The target is an ABM domain-containing protein from Rhodobacterales.

Target sequence: MFVVTVTFTLKPGKRSAFLPLMVENASTSLRGEPGCQQFDVCLGDDPETVFLYEVYDDSMAFSAHLESAHFQSFDTAVADMIATKVVHQYSEVIR

Starting nanobody, numbered sequentially along the chain: DVQLVESGGGLVQPGGSLRLSCAASESIDSIYGMAWYRQGPGEQRELVAVITSDGTTKYADSVKGRFTISRDNAKNMVYLLMSNLRPEDTAVYYCNRGYRGPWGQGTQVTVSS

Structure prediction before any mutation:
Amino acid sequence: MFVVTVTFTLKPGKRSAFLPLMVENASTSLRGEPGCQQFDVCLGDDPETVFLYEVYDDSMAFSAHLESAHFQSFDTAVADMIATKVVHQYSEVIR
Amino acid sequence: DVQLVESGGGLVQPGGSLRLSCAASESIDSIYGMAWYRQGPGEQRELVAVITSDGTTKYADSVKGRFTISRDNAKNMVYLLMSNLRPEDTAVYYCNRGYRGPWGQGTQVTVSS
């Protein structure tokens, strides 16, 4: 099990344009990537923060996500909307 | 849900080859990715090979260069061509379009002299 967390801080006023693209990327990953177990798009009180909780079978499954055309298209489309992006990866999950 | 039926397993000598097949019980839309998993006795099911909906392929390091995943969308078929088989490849092999199942019965591959 391989977990990826992403925290986006968006540029002011960009959430309405960003969120539909992010949701489509999440949905396409769940449907089109057999190794993608979970892809949550989380919103809190801060309108400019979007948090992702992603679960993959292993790091190879995450590599397949990064190389997919839908991810690369999403990444290009949102590049100008993002102020910061912080990614953490976890290869050990205790339940 | 779509049922997936694996076939093509068997007993093979080390260095041999097999082609596994995965047939869907219903039409599978080309928007789905497909994968092969395997499970040895008492082990967790591990991802072996992936083909995403856009055609990206990835392999576990243990099988890279020896196994090839492919699909035929017209026939709703997925294949795993396995070559240069080793005793460590002995497992029940499963195909799936997503982690969440449902899982078929799988097909047994046994590599032994």
């Amino acid at each position: 099990m391989f977990v990826v967390t992403v925290t986006f801080t968006l540029k002011p006023g960009k959430r309405s344009a960003f969120l539909p693209l992010m949701v489509e990327n999440a949905s396409t990953s769940l449907r089109g990537e057999p190794g993608c177990q979970q892809f949550d798009v989380c919103l809190g009180d801060d309108p400019e923060t979007v948090f992702l909780y992603e679960v993959y079978d292993d790091s190879m499954a995450f590599s397949a996500h990064l190389e997919s055309a839908h991810f690369q298209s999403f990444d290009t489309a949102v590049a100008d909307m993002i102020a910061t992006k912080v990614v953490h990866q976890y290869s050990e999950v205790i339940r | 849900d779509v049922q997936l039926v694996e076939s093509g397993g068997g007993l093979v000598q080390p260095g041999g080859s097999l082609r596994l097949s995965c047939a869907a019980s219903e039409s599978i839309d080309s928007i789905y990715g497909m994968a092969w998993y395997r499970q040895g006795p008492g082990e967790q099911r591990e991802l072996v090979a992936v083909i995403t909906s856009d055609g990206t392929t990835k392999y576990a390091d243990s099988v890279k260069g020896r196994f090839t995943i492919s699909r035929d969308n017209a026939k709703n078929m997925v294949y795993l061509l396995m070559s240069n088989l080793r005793p460590e490849d002995t497992a029940v092999y499963y195909c799936n379009r997503g982690y969440r199942g449902p899982w078929g019965q799988g097909t047994q591959v046994t590599v032994s002299s």

All structures and effects described here come from computational prediction, and none has been confirmed by experiment.

## Mutant T52I

Thr52, in the binder's CDR2, only grazes the target's Gly32, Glu33 and Ala64. With isoleucine in its place, the modelled interface improves. Ile52 rests against target Glu33 and Ser68, and its larger nonpolar side chain probably fills the space beside these loop residues better. Binder Gly33 loses its backbone hydrogen bond to target Arg31, and binder Asp54 its contact with Ser68. This mutant becomes the reference.

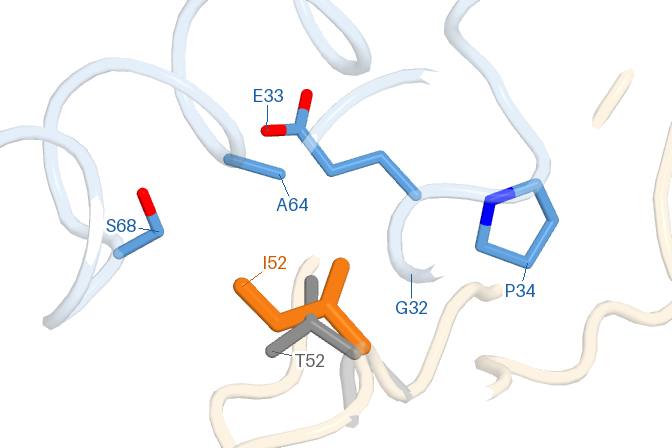
T52I near target Gly32, Glu33, Ala64 and Ser68, with the old side chain gray, the new one orange and target residues blue. In every panel, a dashed line is a polar contact in that particular model; the text follows the consensus of the predictions, so the two can differ.

## Mutant A35F/Y99R/R100W

Binder Ala35, in CDR1, lies against target Pro34. In CDR3, Tyr99 brushes target Pro34, Gln37 and Asp57, while Arg100 contacts Gln37 and hydrogen-bonds to its backbone. The combination is predicted to be severely damaging and yields no reliable complex. The two new aromatic rings may be hard to accommodate, but no single mutation can be blamed.

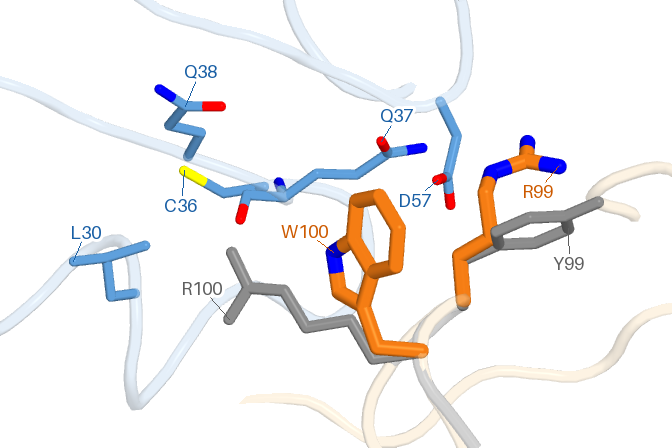
Y99R and R100W, superimposed on the reference pose near target Gln37, Gln38 and Asp57.

## Mutant T56R

Binder Thr56, in CDR2, makes marginal contact with target Glu67. On substitution with arginine, the modelled interface deteriorates sharply, leaving no trustworthy pose. A positive charge near a glutamate looks reasonable, and the contacts do not explain the loss.

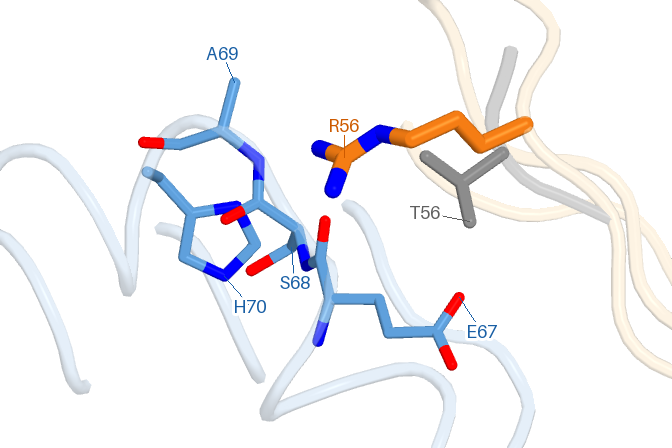
T56R, overlaid on the reference pose beside target Glu67, Ser68 and Ala69.

## Mutant I31L

Ile31, in the binder's CDR1, leans on Arg31 in a target helix. Leucine is predicted to be tolerated, with no clear gain. It keeps the same contact, which suggests that side-chain branching matters little here. Isoleucine stays in the reference.

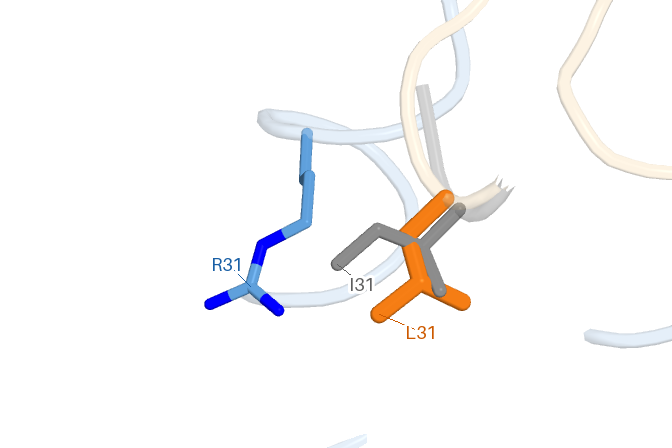
I31L beside target Arg31.

## Mutant Y99S

The binder's Tyr99 sits loosely against target Pro34, Gln37 and Asp57. When it becomes serine, the modelled interaction gets stronger. Ser99 hydrogen-bonds to Gln37 and Asp57, so the short side chain appears to place its hydroxyl better for this polar patch than tyrosine does. The mutation joins T52I in the reference.

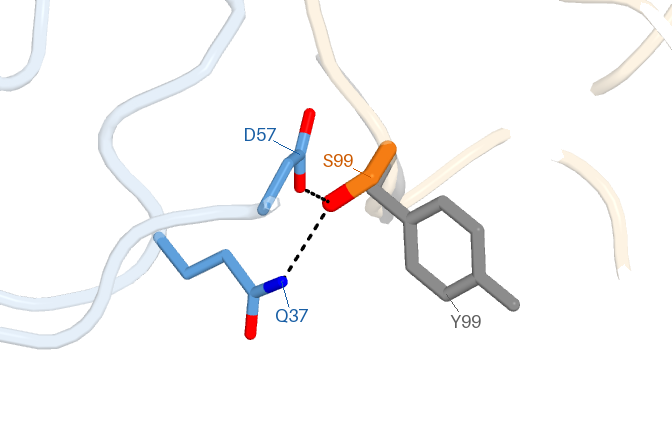
Y99S with target Gln37 and Asp57.

## Mutant G33A

Binder Gly33, in CDR1, forms a main-chain hydrogen bond with target Gly32. Adding a methyl group is predicted to be highly damaging, and the complex can no longer be placed with confidence. The backbones may approach too closely to admit a side chain, or CDR1 may need a conformation that favors glycine.

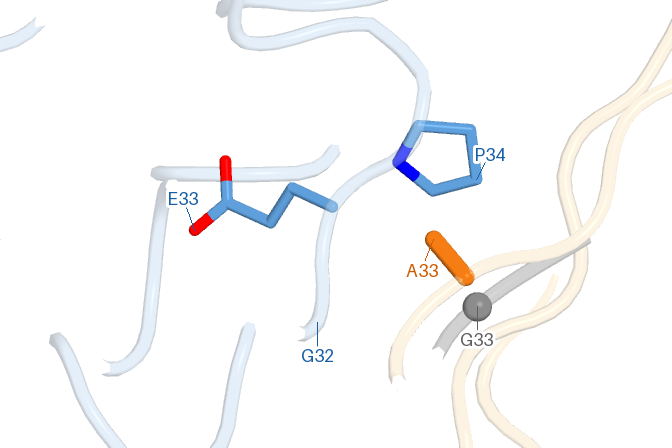
G33A, placed on the reference pose near target Gly32, Glu33 and Pro34.

## Mutant K58W

Lys58, in the binder's CDR2, lies along the target helix bearing Met60, Ser63, Ala64 and Glu67, with a hydrogen bond to Ser63 and a salt bridge to Glu67. With tryptophan, the modelled interaction gets much weaker and no dependable pose emerges. Lysine probably suits this helix because it combines a flexible hydrocarbon stem with a charged tip, and a rigid, neutral ring offers neither.

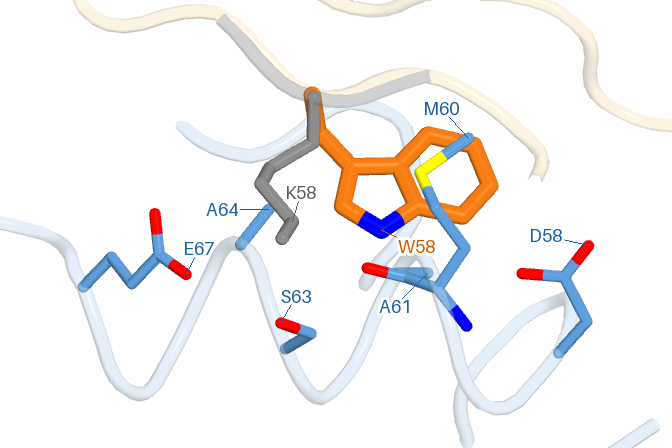
K58W, superimposed on the reference pose along target Met60, Ser63, Ala64 and Glu67.

## Mutant T56R with Ser99

Arginine is tried again at binder position 56, where threonine now skims target Glu67 and Ser68. The modelled interface again deteriorates severely, with no credible pose. Serine at binder position 99 does not rescue the mutation, and the cause remains unclear.

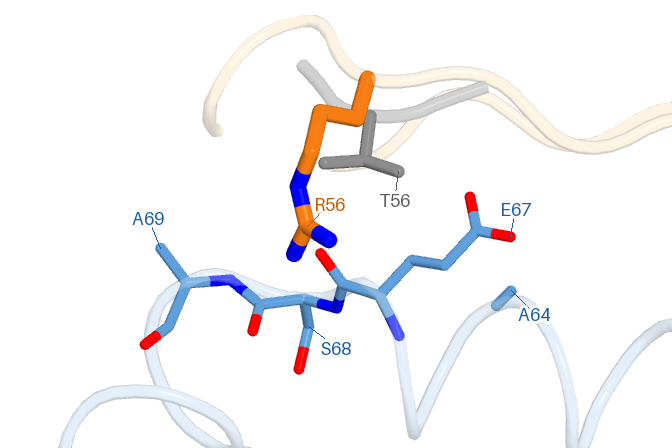
T56R, overlaid on the reference pose near target Ala64, Glu67 and Ser68.

## Mutant I31K

Lysine replaces binder Ile31, which contacts target Arg31. The modelled interface is essentially unchanged, and the reference stands. Lys31 keeps the contact despite the like charges, perhaps because its stem does the touching while its tip can turn toward solvent.

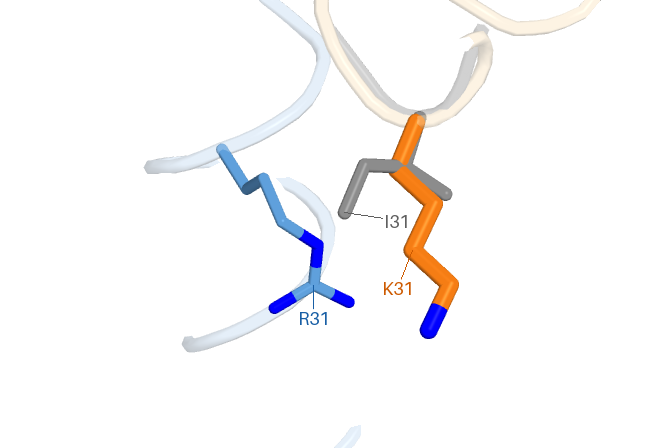
I31K next to target Arg31.

## Mutant I31G/G33A/M34V

In the binder's CDR1, Ile31 contacts target Arg31, Gly33 bonds to the backbone of target Gly32, and Met34 lightly touches Pro34. Changing all three makes the modelled interaction far weaker, with no reliable binding arrangement. G33A is similarly damaging alone and could account for this, so little is learned about the other two mutations.

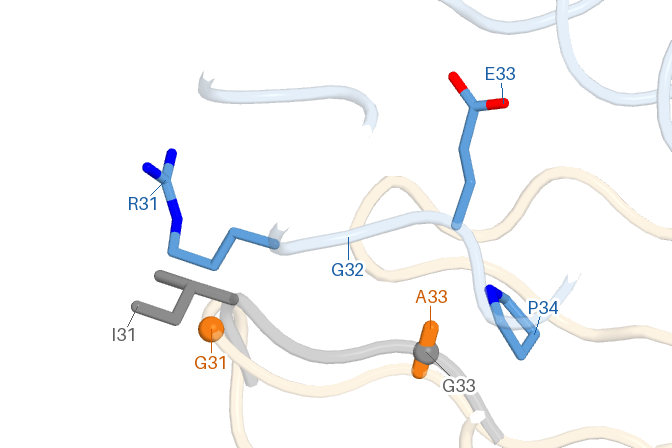
I31G and G33A beside target Arg31, Gly32, Glu33 and Pro34.

## Mutant I31K/T56R/Y59Q

Binder Ile31 meets target Arg31, while in CDR2 Thr56 grazes target Glu67 and Ser68 and Tyr59 grazes Met60. Together, the mutations are predicted to be advantageous, and all three enter the reference. Lys31 and Gln59 keep much the same contacts as their predecessors, and binder Val50 loses its contact with target Pro34. Arg56 hydrogen-bonds to the backbone of Glu67, with no salt bridge to its side chain.

That bond may help, but on their own T56R is strongly damaging and I31K is neutral, and Y59Q has not been tested alone. Arginine's effect seems to depend on the accompanying mutations, in a way the contacts do not reveal.

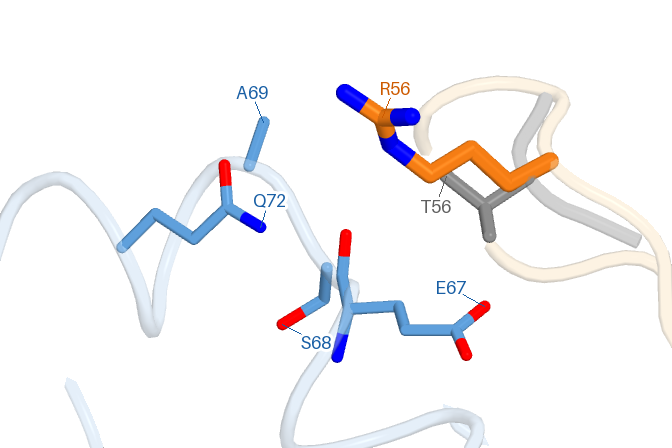
T56R in the triple mutant, near target Glu67, Ser68 and Ala69.

## Mutant S99D

Binder Ser99 hydrogen-bonds to target Gln37 and Asp57. Aspartate here causes the modelled interface to deteriorate greatly, and no convincing pose remains. The likely reason is that a carboxylate lacks serine's hydrogen-bond donor and would repel Asp57.

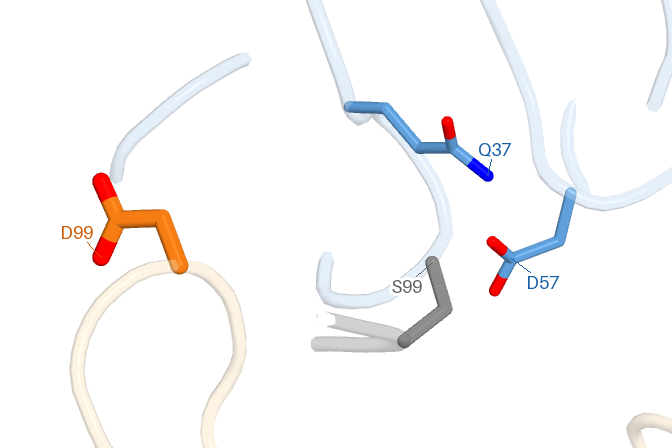
S99D, placed on the reference pose by target Gln37 and Asp57.

## Mutant I51W

Ile51, in the binder's CDR2, has only slight contact with target Pro34. Tryptophan is predicted to be tolerated without benefit and is not retained. Trp51 merely brushes target Gly32 and Pro34, so its bulk probably lies mostly outside the interface. Nearby, binder Ile52 trades target Ser68 for Ala64, and the hydrogen bonds from binder Gly33 to Gly32 and from Lys58 to Ser63 disappear.

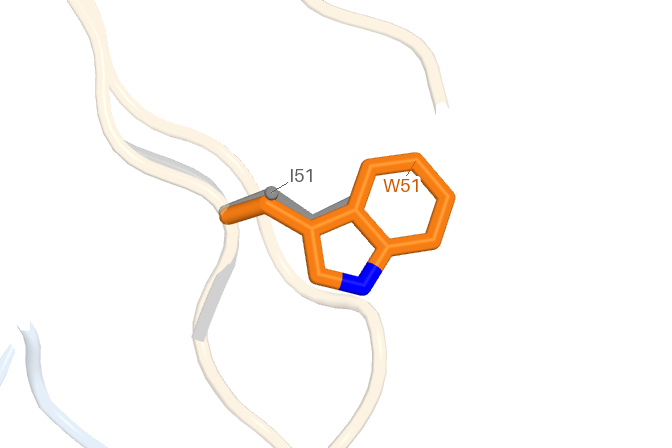
I51W, with no target residue near enough to be drawn.

## Mutant G33Y

Tyrosine replaces binder Gly33, whose backbone bonds to target Gly32. The modelled interaction gets far weaker, and the binder's position becomes uncertain. Since alanine fares similarly, the difficulty probably lies in having any side chain here.

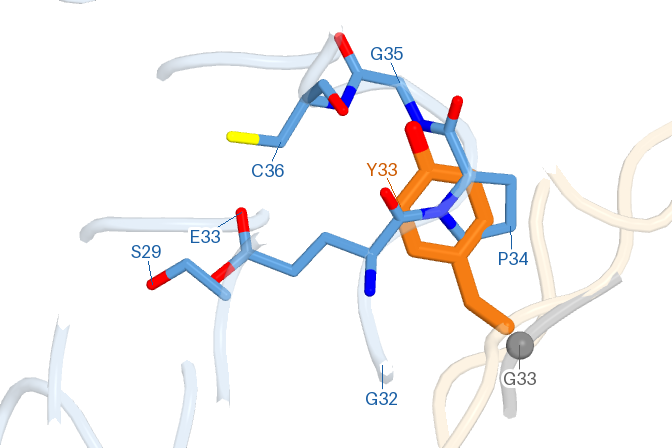
G33Y, superimposed on the reference pose near target Gly32, Glu33, Pro34 and Gly35.

## Mutant R100L

In the current reference, binder Arg100 only skirts target Gln37 and Gln38. Leucine is predicted to be very damaging, giving no dependable complex. Such light contacts do not explain so large a loss. A long polar side chain may matter here, which would also fit the poor result for the mutant containing R100W.

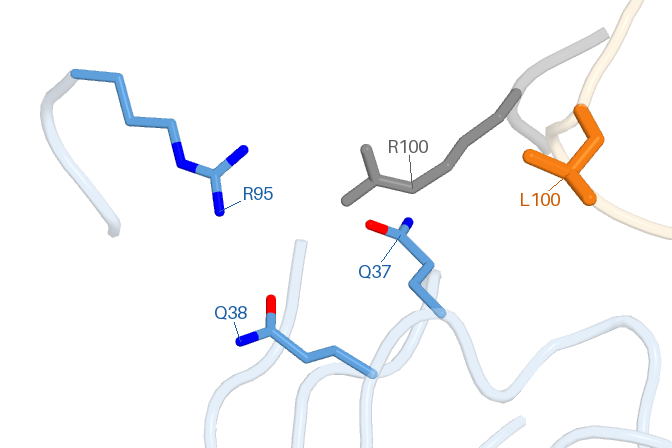
R100L, overlaid on the reference pose near target Gln37, Gln38 and Arg95.

## Mutant S53V

Ser53, in the binder's CDR2, rests on target Gly32 and shares a main-chain hydrogen bond with it. Valine leaves the modelled interaction about as strong as before and is not adopted. Val53 preserves both interactions, although binder Gly33 loses its own bond to Gly32. Position 53 seems to work mainly through its backbone.

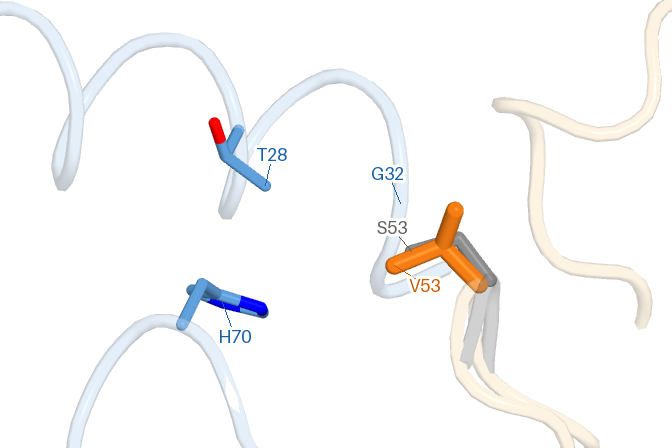
S53V near target Thr28, Gly32 and His70.

## Mutant D54L

Binder Asp54, in CDR2, contacts target Ala69 and hydrogen-bonds to its backbone. With leucine, the modelled interface deteriorates markedly. Leu54 retains only a glancing contact with Ala69, and binder Ser53 no longer rests against target Gly32. Aspartate probably anchors this turn by accepting a bond from the target's main chain, which a hydrocarbon side chain cannot do.

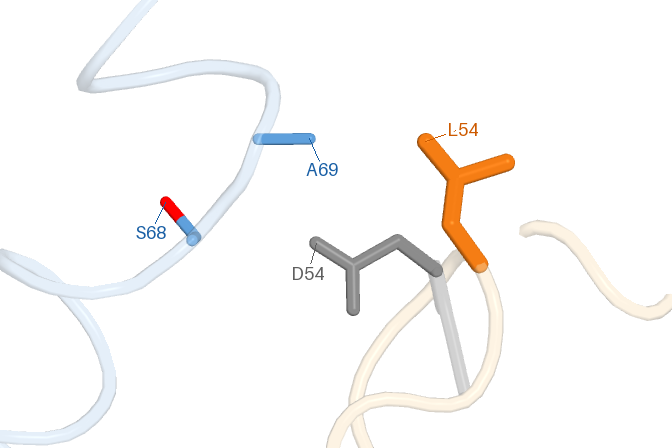
D54L beside target Ser68 and Ala69.

## Mutant S99R

Arginine replaces binder Ser99, the hydrogen-bond partner of target Gln37 and Asp57. The modelled interaction gets stronger, and the mutant becomes the reference. Arg99 lies against Asp57 and forms a salt bridge with it. This apparently outweighs the loss of serine's bonds, along with those from binder Gly33 to target Gly32 and from framework Tyr37 to Asp57. Charge complementarity also fits the damage done by aspartate, and the result suggests that arginine itself was not the problem in A35F/Y99R/R100W.

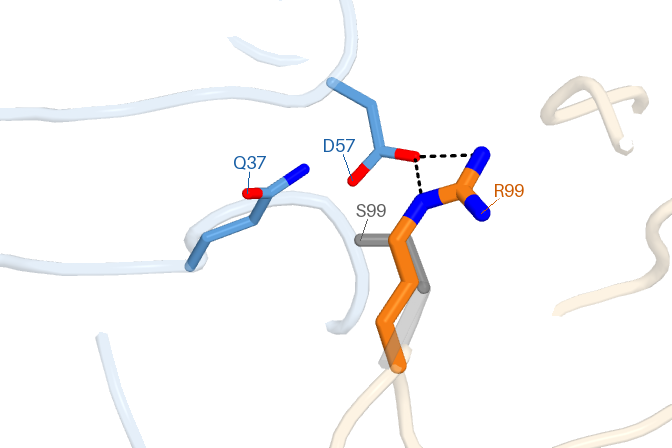
S99R with target Gln37 and Asp57.

## Mutant K31R

Binder Lys31 contacts target Arg31. A change to arginine is predicted to be neutral, so lysine is kept. The contact persists, now with the two positive groups close together, and any repulsion appears too small to matter.

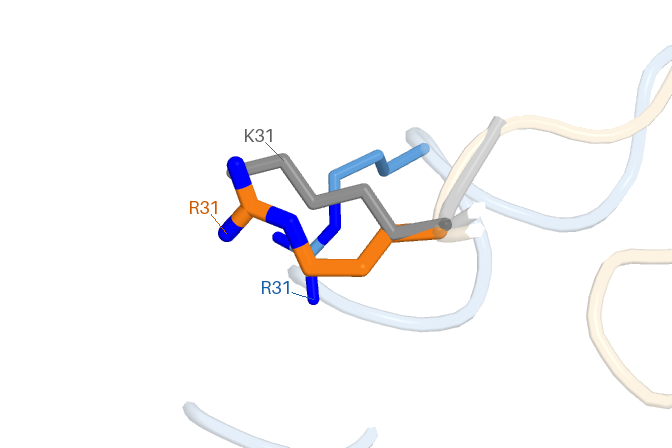
K31R alongside target Arg31.

## What the target asks of a binder

The best design carries I31K/T52I/T56R/Y59Q/Y99R. Its interface is predicted with confidence and is much improved over the starting model.

Final sequence: DVQLVESGGGLVQPGGSLRLSCAASESIDSKYGMAWYRQGPGEQRELVAVIISDGRTKQADSVKGRFTISRDNAKNMVYLLMSNLRPEDTAVYYCNRGRRGPWGQGTQVTVSS

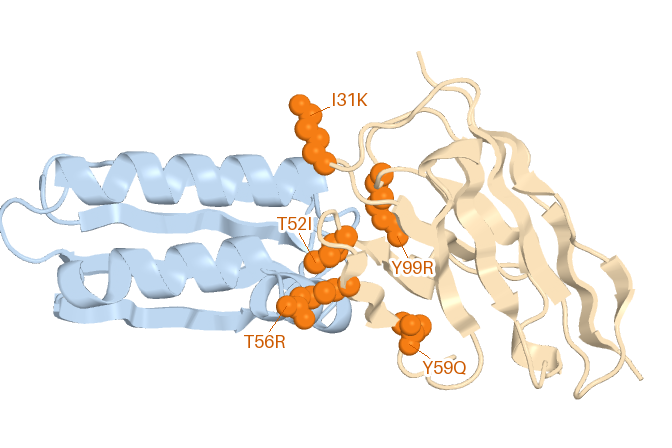
The final complex, with the target pale blue, the binder pale orange and side chains that differ from the start shown as orange spheres.

The predictions favor positive side chains facing the target's acidic residues: binder Arg99 at Asp57, and Lys58 at Glu67, with its stem along the helix. They also favor nonpolar bulk at binder position 52 against target Glu33 and Ser68, and a hydrogen-bond acceptor such as Asp54 for the backbone of Ala69. Binder Ser53 pairs with the backbone of target Gly32, and Tyr32, Ala35 and Leu47 add contacts with target Arg31, Pro34 and the Asp57/Met60 patch, respectively.

Binder Gly33 is best kept even though its hydrogen bond proves dispensable, as is Arg100, which in the final model bonds to the backbone of target Leu30. Arg56 is favored only in the company of Lys31 and Gln59. Binder positions 31, 51 and 53 accept the single substitutions tried, without gain. The models argue against a side chain at binder position 33, a negative charge at 99, tryptophan at 58, and leucine in place of the charged residues at 54 and 100.